# A minibinder for methylated-DNA--[protein]-cysteine S-methyltransferase

The target is methylated-DNA--[protein]-cysteine S-methyltransferase from Pseudomonadota.

Target sequence: MKVYQARLVTPFAVLGILTDHEQLTGIDFLPVEATALEPQSLFAREVCAQLQAYLADSQFRFELPLLPRGTPYQQKVWQALLKIPAGQSESYGALASQLGSAPRAIGQACGANPIPVIIPCHRVLGKDGLGGFMNHSDGGALKIKRWLLEHEHVQLRPAG

Starting binder sequence: MSEIESAKAYIRRVVRLLKRNPGSAKPVIEFAKDYIKTLDEETYEEVMKILEKNGYEEMFRRN

In silico complex, binder last:
Amino acid sequence: MKVYQARLVTPFAVLGILTDHEQLTGIDFLPVEATALEPQSLFAREVCAQLQAYLADSQFRFELPLLPRGTPYQQKVWQALLKIPAGQSESYGALASQLGSAPRAIGQACGANPIPVIIPCHRVLGKDGLGGFMNHSDGGALKIKRWLLEHEHVQLRPAG
Amino acid sequence: MSEIESAKAYIRRVVRLLKRNPGSAKPVIEFAKDYIKTLDEETYEEVMKILEKNGYEEMFRRN
């Protein structure tokens, strides 16, 4: 059972904040009806303050100690994601080429991202649209991905 | 980690954030100001040393 250190209301979801001491381990997208939870620690307050700064200005650059648990391969992909600035995007294929990998494997690692928004898996796009988000291709998950990309002013142009 | 060391680590992150986000860290600044107002005198003096060295004393001084 997860014990959130905060639940932050945003325009697109309620964000459940998970920490291990003074490191961020996870962000869950919770239903819009989830009850807000005031930050339970100084570090959770820091995380929420930075998320609020990002919500106010999509160019805000996070500075937080992250502890995303995963395989060495997942860690490699997530580190590459962190290098994609707000307002930009990458294709699954381009990332695969950069890492000596395959687009499906990149997609699986992106979907396993335990700290979405801050590790910007939403900035990775499919060749014919948004692709997936958090291992989903349904309207709810893609709505969140679209919100984040529009907030960041990413140009969403299908192949023309 | 002690309360003073945790406070210093947090304030060091605030300093880094202000340097990398000039003009767009308002919620971070406001939260840090509120936090600093709650500190005991010993912890306050320690965090203000960090802020002074980095040129942020006036922004966060509580009086």
């Amino acid at each position: 059972m997860k014990v959130y250190q905060a639940r932050l209301v945003t325009p697109f979801a309620v964000l459940g904040i998970l920490t291990d001491h003074e490191q961020l381990t996870g962000i869950d997208f919770l239903p819009v009806e989830a009850t807000a939870l005031e930050p339970q620690s100084l570090f959770a307050r820091e995380v929420c303050a930075q998320l609020q700064a990002y919500l106010a200005d999509s160019q805000f650059r996070f500075e937080l100690p992250l502890l995303p648990r995963g395989t060495p391969y997942q860690q490699k992909v997530w580190q590459a994601l962190l290098k994609i600035p707000a307002g930009q995007s990458e294709s699954y294929g381009a990332l695969a080429s950069q890492l000596g990998s395959a687009p499906r494997a990149i997609g699986q690692a992106c979907g396993a991202n335990p700290i979405p928004v801050i590790i910007p898996c939403h900035r990775v796009l499919g060749k014919d649209g948004l692709g997936g988000f958090m291992n989903h291709s349904d309207g709810g998950a893609l709505k969140i991905k679209r919100w984040l990309l529009e907030h960041e002013h990413v140009q969403l142009r299908p192949a023309g | 980690m002690s309360e003073i060391e945790s406070a210093k680590a947090y304030i060091r992150r605030v300093v880094r954030l202000l340097k990398r986000n000039p003009g767009s860290a308002k919620p971070v600044i406001e939260f840090a100001k509120d936090y600093i107002k709650t500190l005991d005198e010993e912890t306050y003096e320690e965090v203000m040393k960090i802020l002074e060295k980095n040129g942020y004393e006036e922004m966060f001084r509580r009086n």

All structures and outcomes here are computed, not measured, and come from assessing the interface of each predicted complex.

## Helix 2, the loop and the helix 1 arginines

If the Ser24Val/Phe31Tyr mutant were built, would it be expected to bind better than the template (the best binder so far, here the starting one)?

Probably not; it is predicted to fall short. In the binder's loop, Val24 rests against target Asp57 as serine does. On helix 2, Tyr31 keeps phenylalanine's contact with target Arg45, adds Ala49 and hydrogen-bonds to Gln52. These contacts do not explain the decline, and neither mutation is kept.

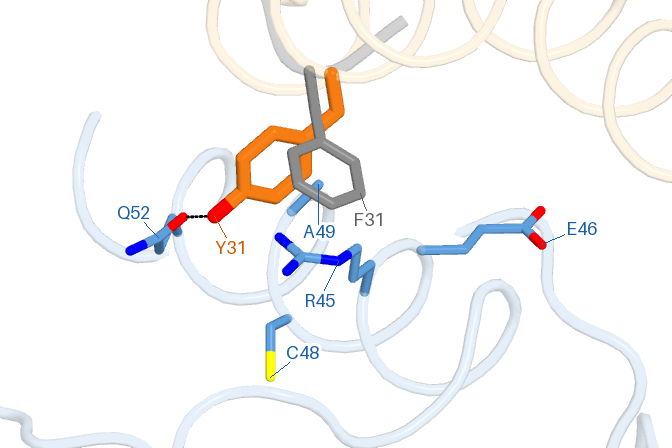
Phe31Tyr, with the old side chain gray, the new one orange, and target Arg45, Glu46, Cys48, Ala49 and Gln52 blue. The close-ups each come from a single predicted structure, whose polar contacts are dashed; the text follows the consensus of the predictions, so the two can differ.

How does Arg13Glu/Arg20Asn change predicted affinity for the target?

It lowers it sharply, and the mutant cannot be placed reliably on the target. In the template, these helix 1 arginines form salt bridges, Arg13 with target Glu46 and Arg20 with target Glu63. Reversing one charge and removing the other probably spoils the match to this acidic surface, though their effects cannot be separated.

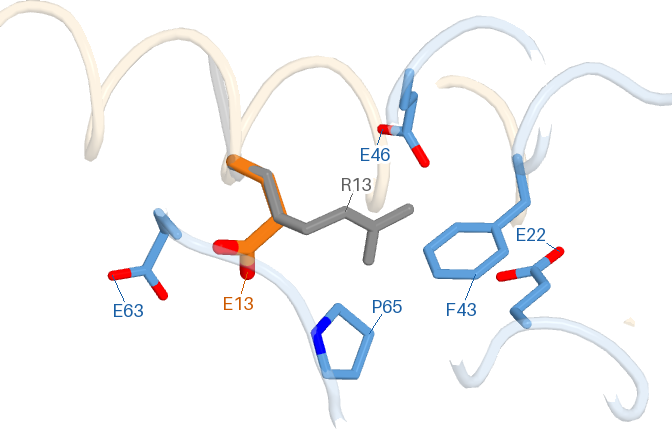
Arg13Glu, overlaid on the template's pose, near target Glu46, Glu63 and Pro65.

Is Asn21Asp/Ala25Glu/Phe31Leu predicted to retain less affinity than the template?

No, it retains about the same in the model. Binder Asn21 lies against target Phe60 and Arg61 and hydrogen-bonds to the Arg61 backbone; aspartate trades all this for a salt bridge to Arg61. Glu25 loses alanine's glancing contact with target Phe60, while Leu31 still meets target Arg45 and adds Glu46. Gains and losses may cancel, and the template stays.

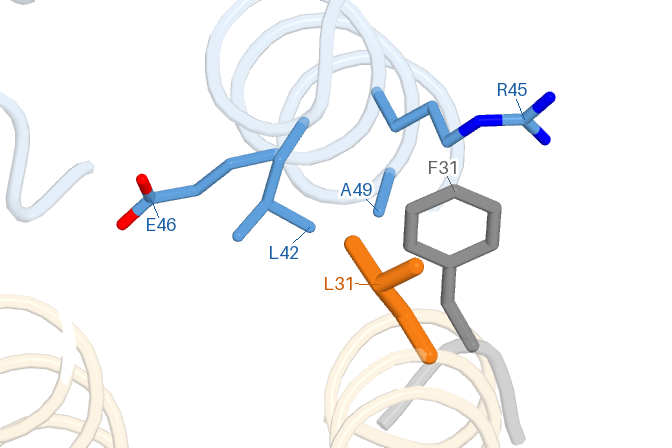
Phe31Leu beside target Leu42, Arg45, Glu46 and Ala49.

## Helix 1 and the helix 2 aromatics

Would Leu17Glu/Arg20Glu/Tyr35Trp help, hurt or be neutral for modelled binding?

It hurts badly, and the prediction settles on no dependable complex. In the template, Leu17 sits against target Gln50, Phe60 and Glu63, Arg20 pairs with that same Glu63, and Tyr35 touches target Leu42. Carboxylates at 17 and 20 would plausibly be repelled by Glu63, although the larger ring at 35 may also contribute.

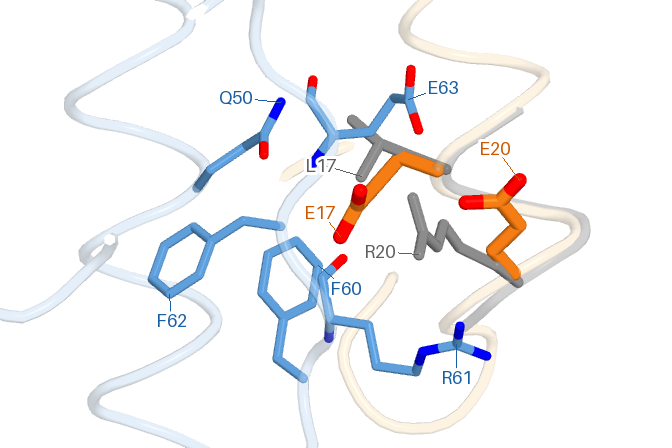
Leu17Glu/Arg20Glu, overlaid on the template's pose, near target Gln50, Phe60, Arg61 and Glu63.

Assuming Leu17Ser/Phe31Asp were made, should it outdo the template at binding?

Probably not; it is predicted to fall far short, with no clear placement. Serine offers little of the nonpolar surface that binder Leu17 presents to target Phe60. Aspartate at 31 could in principle pair with target Arg45, but it removes the ring resting there. Lost hydrophobic packing at either site is a reasonable explanation.

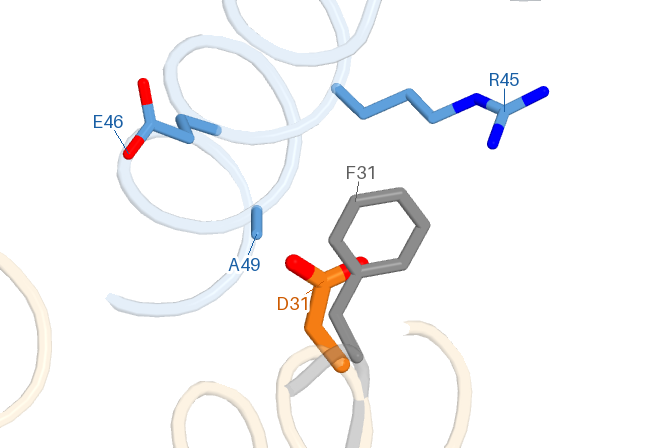
Phe31Asp, overlaid on the template's pose, near target Arg45, Glu46 and Ala49.

What does Ser6Gly do to computed affinity?

It probably leaves it unchanged. Binder Ser6, early in helix 1, hydrogen-bonds to target Glu22, whereas glycine makes no lasting contact. Since this mutation comes alone, the bond appears to be worth little, as is common where water can take a partner's place. The template keeps serine.

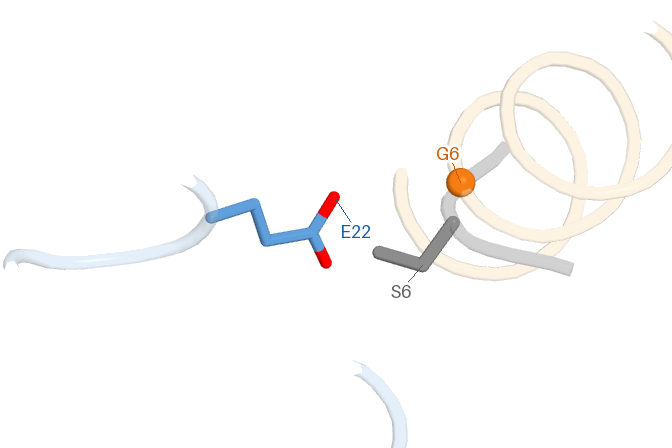
Ser6Gly beside target Glu22.

Does Leu17Pro/Tyr35Ala retain less predicted affinity than the template?

Yes, far less. Binder Pro17 still meets target Phe60 and Glu63 but loses Gln50, and Ala35 only grazes target Leu42. Nearby, binder Arg20 and Asn21 lose their hydrogen bonds to the target backbone, and Asn21 parts from Phe60. Proline lacks the amide hydrogen that a helix needs, so it may distort this stretch, though trimming Tyr35 could matter too.

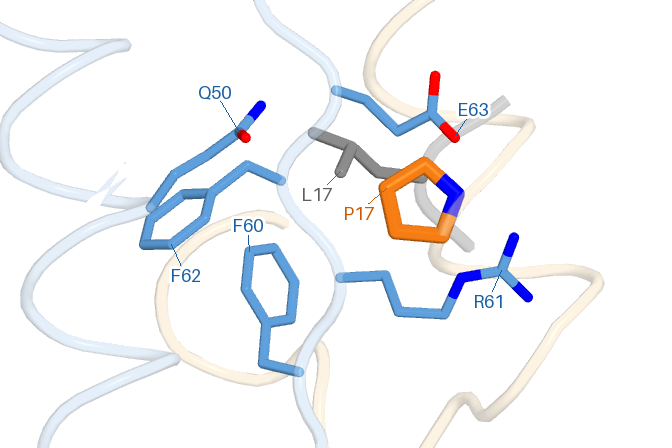
Leu17Pro beside target Gln50, Phe60, Arg61, Phe62 and Glu63.

## The loop and its flanking helices

Is Asn21Gln expected to help binding, hurt it or be neutral?

It is predicted to help, and this mutant becomes the template. Binder Gln21 keeps asparagine's contacts with target Phe60 and Arg61, including the backbone hydrogen bond. The differences lie in its neighbors. Binder Ser24 now hydrogen-bonds to target Asp57 instead of leaning on it, and reaches Phe60. Binder Arg20 swaps a backbone hydrogen bond with target Phe62 for one with Arg61. The longer side chain may let the loop settle differently.

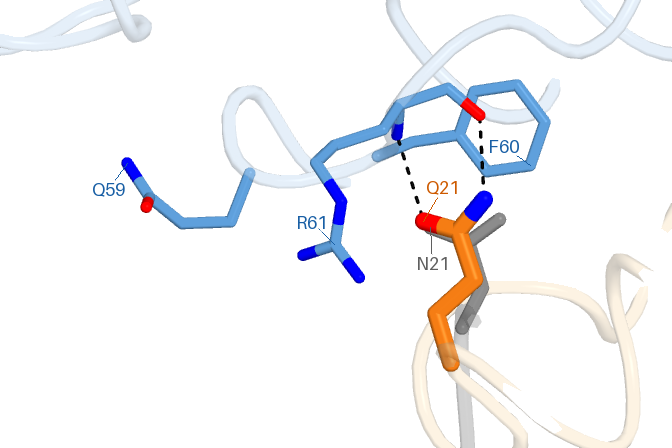
Asn21Gln beside target Gln59, Phe60 and Arg61.

If Tyr10Arg/Asp34Glu were built, would it be expected to beat the template?

Most likely, yes; predicted binding improves, and both mutations are carried forward. Like tyrosine, binder Arg10 lies against target Leu42 and Glu46, but it adds salt bridges to Glu22 and Glu46. Binder Pro27 gains contact with target Ala49, while Ser6 loses its bond to target Glu22. Position 34 makes no consistent contact with either side chain. Charge pairing at 10 is therefore the likelier cause, though no mutant isolates it.

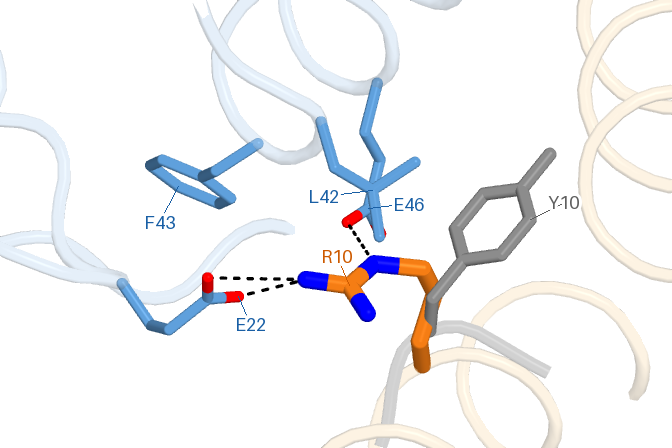
Tyr10Arg beside target Glu22, Leu42, Phe43 and Glu46.

How does Val14Leu/Gln21Asn/Met59Leu alter modelled affinity?

It probably leaves it about the same, so the template stands. Binder positions 14 and 59 have no regular partner on the target, before or after. Asn21 makes the same contacts as glutamine, and binder Arg20 returns its hydrogen bond to the backbone of target Phe62. Glutamine's earlier advantage may depend on context, or the other mutations may offset its loss.

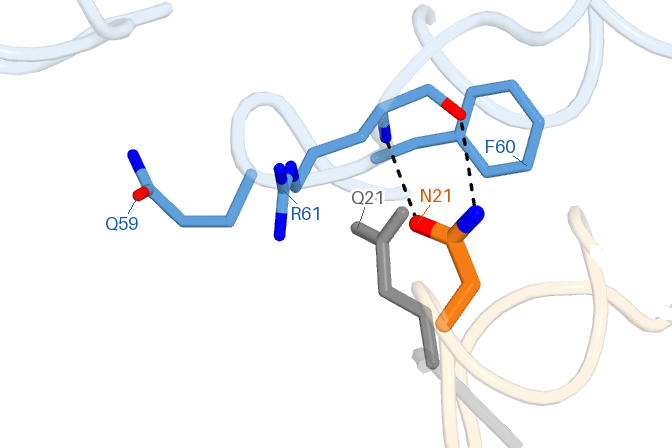
Gln21Asn beside target Gln59, Phe60 and Arg61.

## The surface facing target Phe60 and Glu63

Is Arg13Trp/Leu17His/Pro27Leu expected to hold less affinity than the template?

Yes, much less, and no trustworthy complex is predicted. Tryptophan cannot replace binder Arg13's salt bridge to target Glu46, and histidine puts a polar ring where Leu17 meets target Phe60. Leucine adds bulk where binder Pro27 fits against target Ala49, Gln52 and Ala53. Any of these could be responsible.

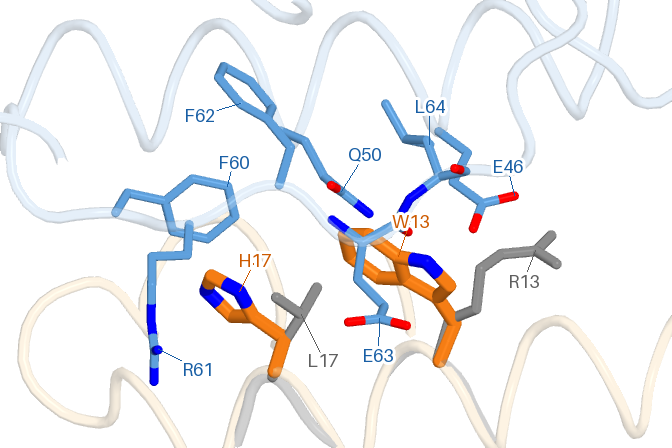
Arg13Trp/Leu17His, overlaid on the template's pose, near target Glu46, Gln50, Phe60 and Glu63.

Does Leu17Trp/Arg20Ile/Val28Ile help, hurt or make no difference to predicted binding?

It hurts greatly, leaving the binder's position uncertain. The template's Leu17 and Val28 both touch target Gln50 and Phe60, so enlarging them together may overcrowd that patch even though both remain hydrophobic. Isoleucine at 20 also has no charge to offer target Glu63.

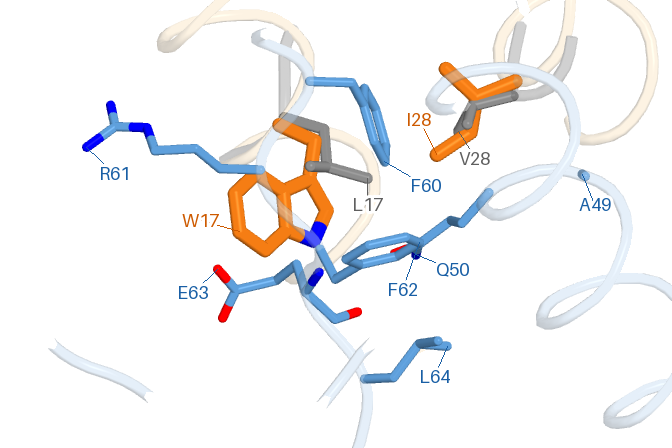
Leu17Trp/Val28Ile, overlaid on the template's pose, near target Ala49, Gln50, Phe60 and Glu63.

Would an Arg16Phe/Leu17Lys/Gln21Tyr mutant be expected to bind more tightly than the template?

Probably not; it is predicted to be far weaker and has no convincing fit. Phenylalanine cannot form binder Arg16's salt bridge to target Glu63. Lysine at 17 would bring a charge against target Phe60, and tyrosine is bulky for the place where binder Gln21 bonds to the target's Arg61 backbone. Having a positive charge somewhere near Glu63 seems not to be enough.

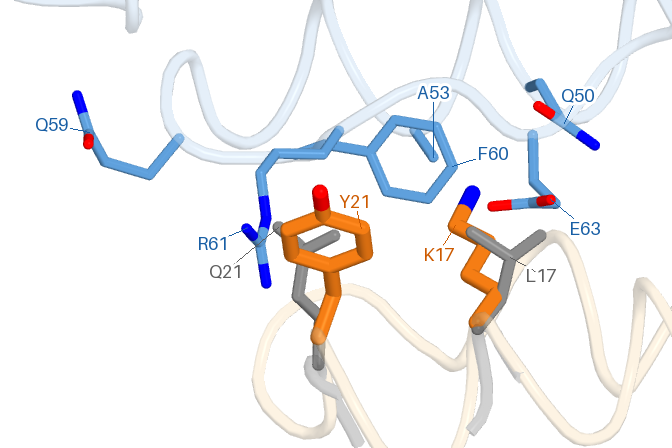
Leu17Lys/Gln21Tyr, overlaid on the template's pose, near target Gln50, Phe60, Arg61 and Glu63.

## Across the target's helix and adjoining loop

What effect does Ser24Asn/Phe31Tyr have on computed affinity?

It probably lowers it. Binder Asn24 stays against target Asp57 and adds a backbone hydrogen bond, while Tyr31 touches the same target residues as phenylalanine: Leu42, Arg45, Glu46 and Ala49. Elsewhere, binder Arg10 loses its salt bridge to target Glu46, and Arg20 its bond to the target's Arg61 backbone. Both Tyr31 mutants fare worse, which casts suspicion on the hydroxyl, but both also change position 24.

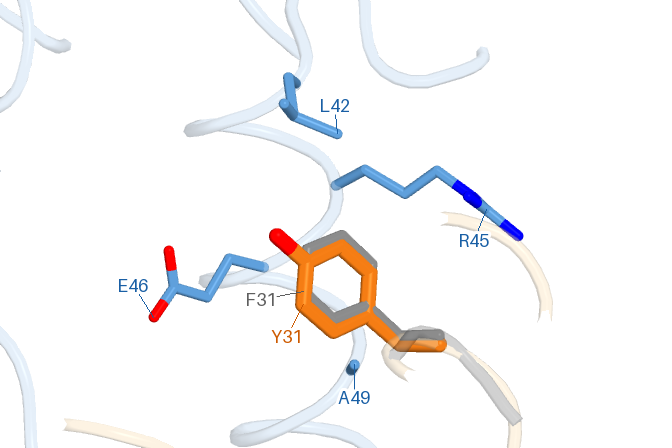
Phe31Tyr beside target Leu42, Arg45, Glu46 and Ala49.

Does Arg10Lys/Leu17Gln/Arg20Ala keep less modelled affinity than the template?

Yes, far less, and its placement is unresolved. Lysine preserves the charge that binder Arg10 offers target Glu22 and Glu46, so it looks the mildest change. Glutamine makes position 17 polar beside target Phe60, and alanine at 20 cannot pair with target Glu63. These are the likelier causes, though neither is tested alone.

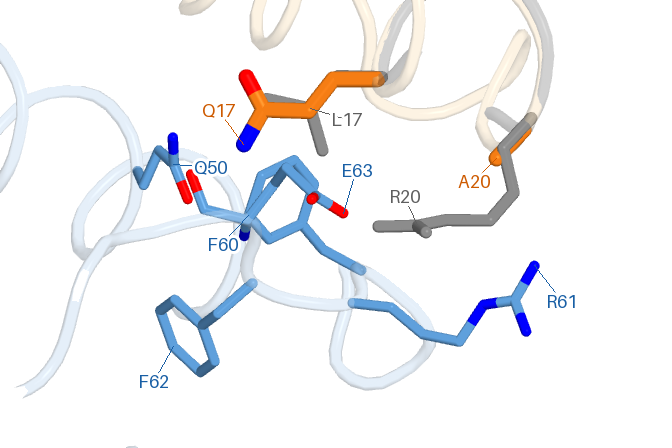
Leu17Gln/Arg20Ala, overlaid on the template's pose, near target Phe60, Arg61, Phe62 and Glu63.

Is Leu17Val/Gln21Asn/Ser24Leu helpful, harmful or neutral for predicted binding?

It is helpful, and all three mutations enter the template. Binder Val17 gives up target Gln50 but keeps Phe60 and Glu63, and Asn21 preserves glutamine's contacts. Where serine meets only target Asp57, Leu24 also covers Gln59 and Phe60. Binder Arg20 shifts its hydrogen bond to the target's Phe62 backbone, and Val28 gains target Ala49. Broader nonpolar packing at 24 is a plausible reason, but the credit belongs to the set.

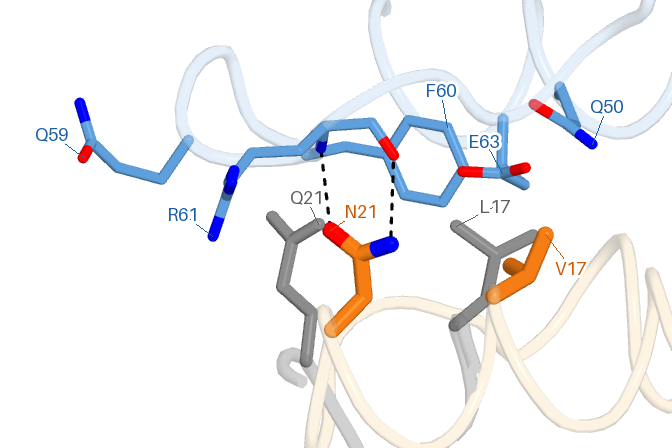
Leu17Val/Gln21Asn beside target Gln50, Gln59, Phe60, Arg61 and Glu63.

Assuming Arg16Asn/Val28Met/Phe31Arg were built, would it be expected to surpass the template?

Probably not; predicted binding falls steeply, with no reliable arrangement of the two proteins. Asparagine removes the charge that binder Arg16 pairs with target Glu63. Methionine may be too long for Val28's place against target Ala49, Gln50 and Phe60, and arginine at 31 would put like charge beside target Arg45. Their shares are unknown, and none is kept.

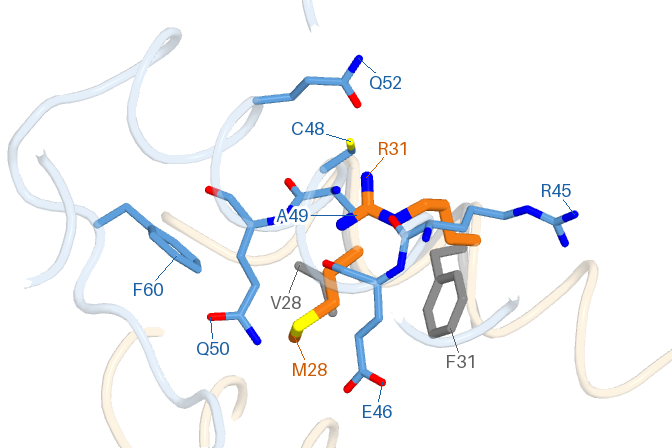
Val28Met/Phe31Arg, overlaid on the template's pose, near target Arg45, Ala49, Gln50 and Phe60.

## The whole interface

The best design overall carries Tyr10Arg/Leu17Val/Ser24Leu/Asp34Glu, with position 21 back at asparagine. It is predicted to bind far better than the starting binder, and its interface is modelled with confidence.

Final binder sequence: MSEIESAKARIRRVVRVLKRNPGLAKPVIEFAKEYIKTLDEETYEEVMKILEKNGYEEMFRRN

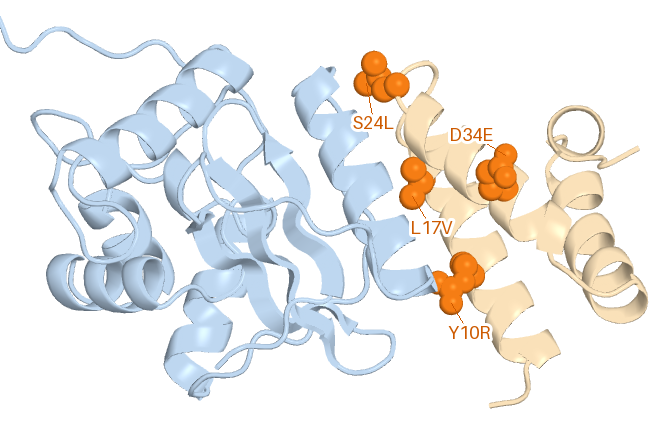
The final complex, with the target pale blue, the binder pale orange and side chains that differ from the start as orange spheres.

The predictions favor a positively charged face on helix 1. Binder Arg10 pairs with target Glu22 and Glu46, Arg13 with target Glu46, and Arg16 and Arg20 with target Glu63. The hydrogen bond from binder Ser6 appears dispensable.

Around target Phe60, they favor aliphatic side chains of modest size: valine or leucine at binder position 17, leucine at 24 and valine at 28. Asparagine or glutamine at 21 bonds to the target's Arg61 backbone, although aspartate is tolerated in one combination. Along the target's helix, the best design keeps Pro27, Phe31 and Tyr35, and the same tolerated combination has leucine at 31.

The predictions disfavor replacing the binder's arginines at 13, 16 or 20, putting a polar, charged or very large residue or proline at 17, enlarging 28, and giving 31 a charge or a hydroxyl. Each of these warnings comes from mutants with several changes, so it is an inference about that position.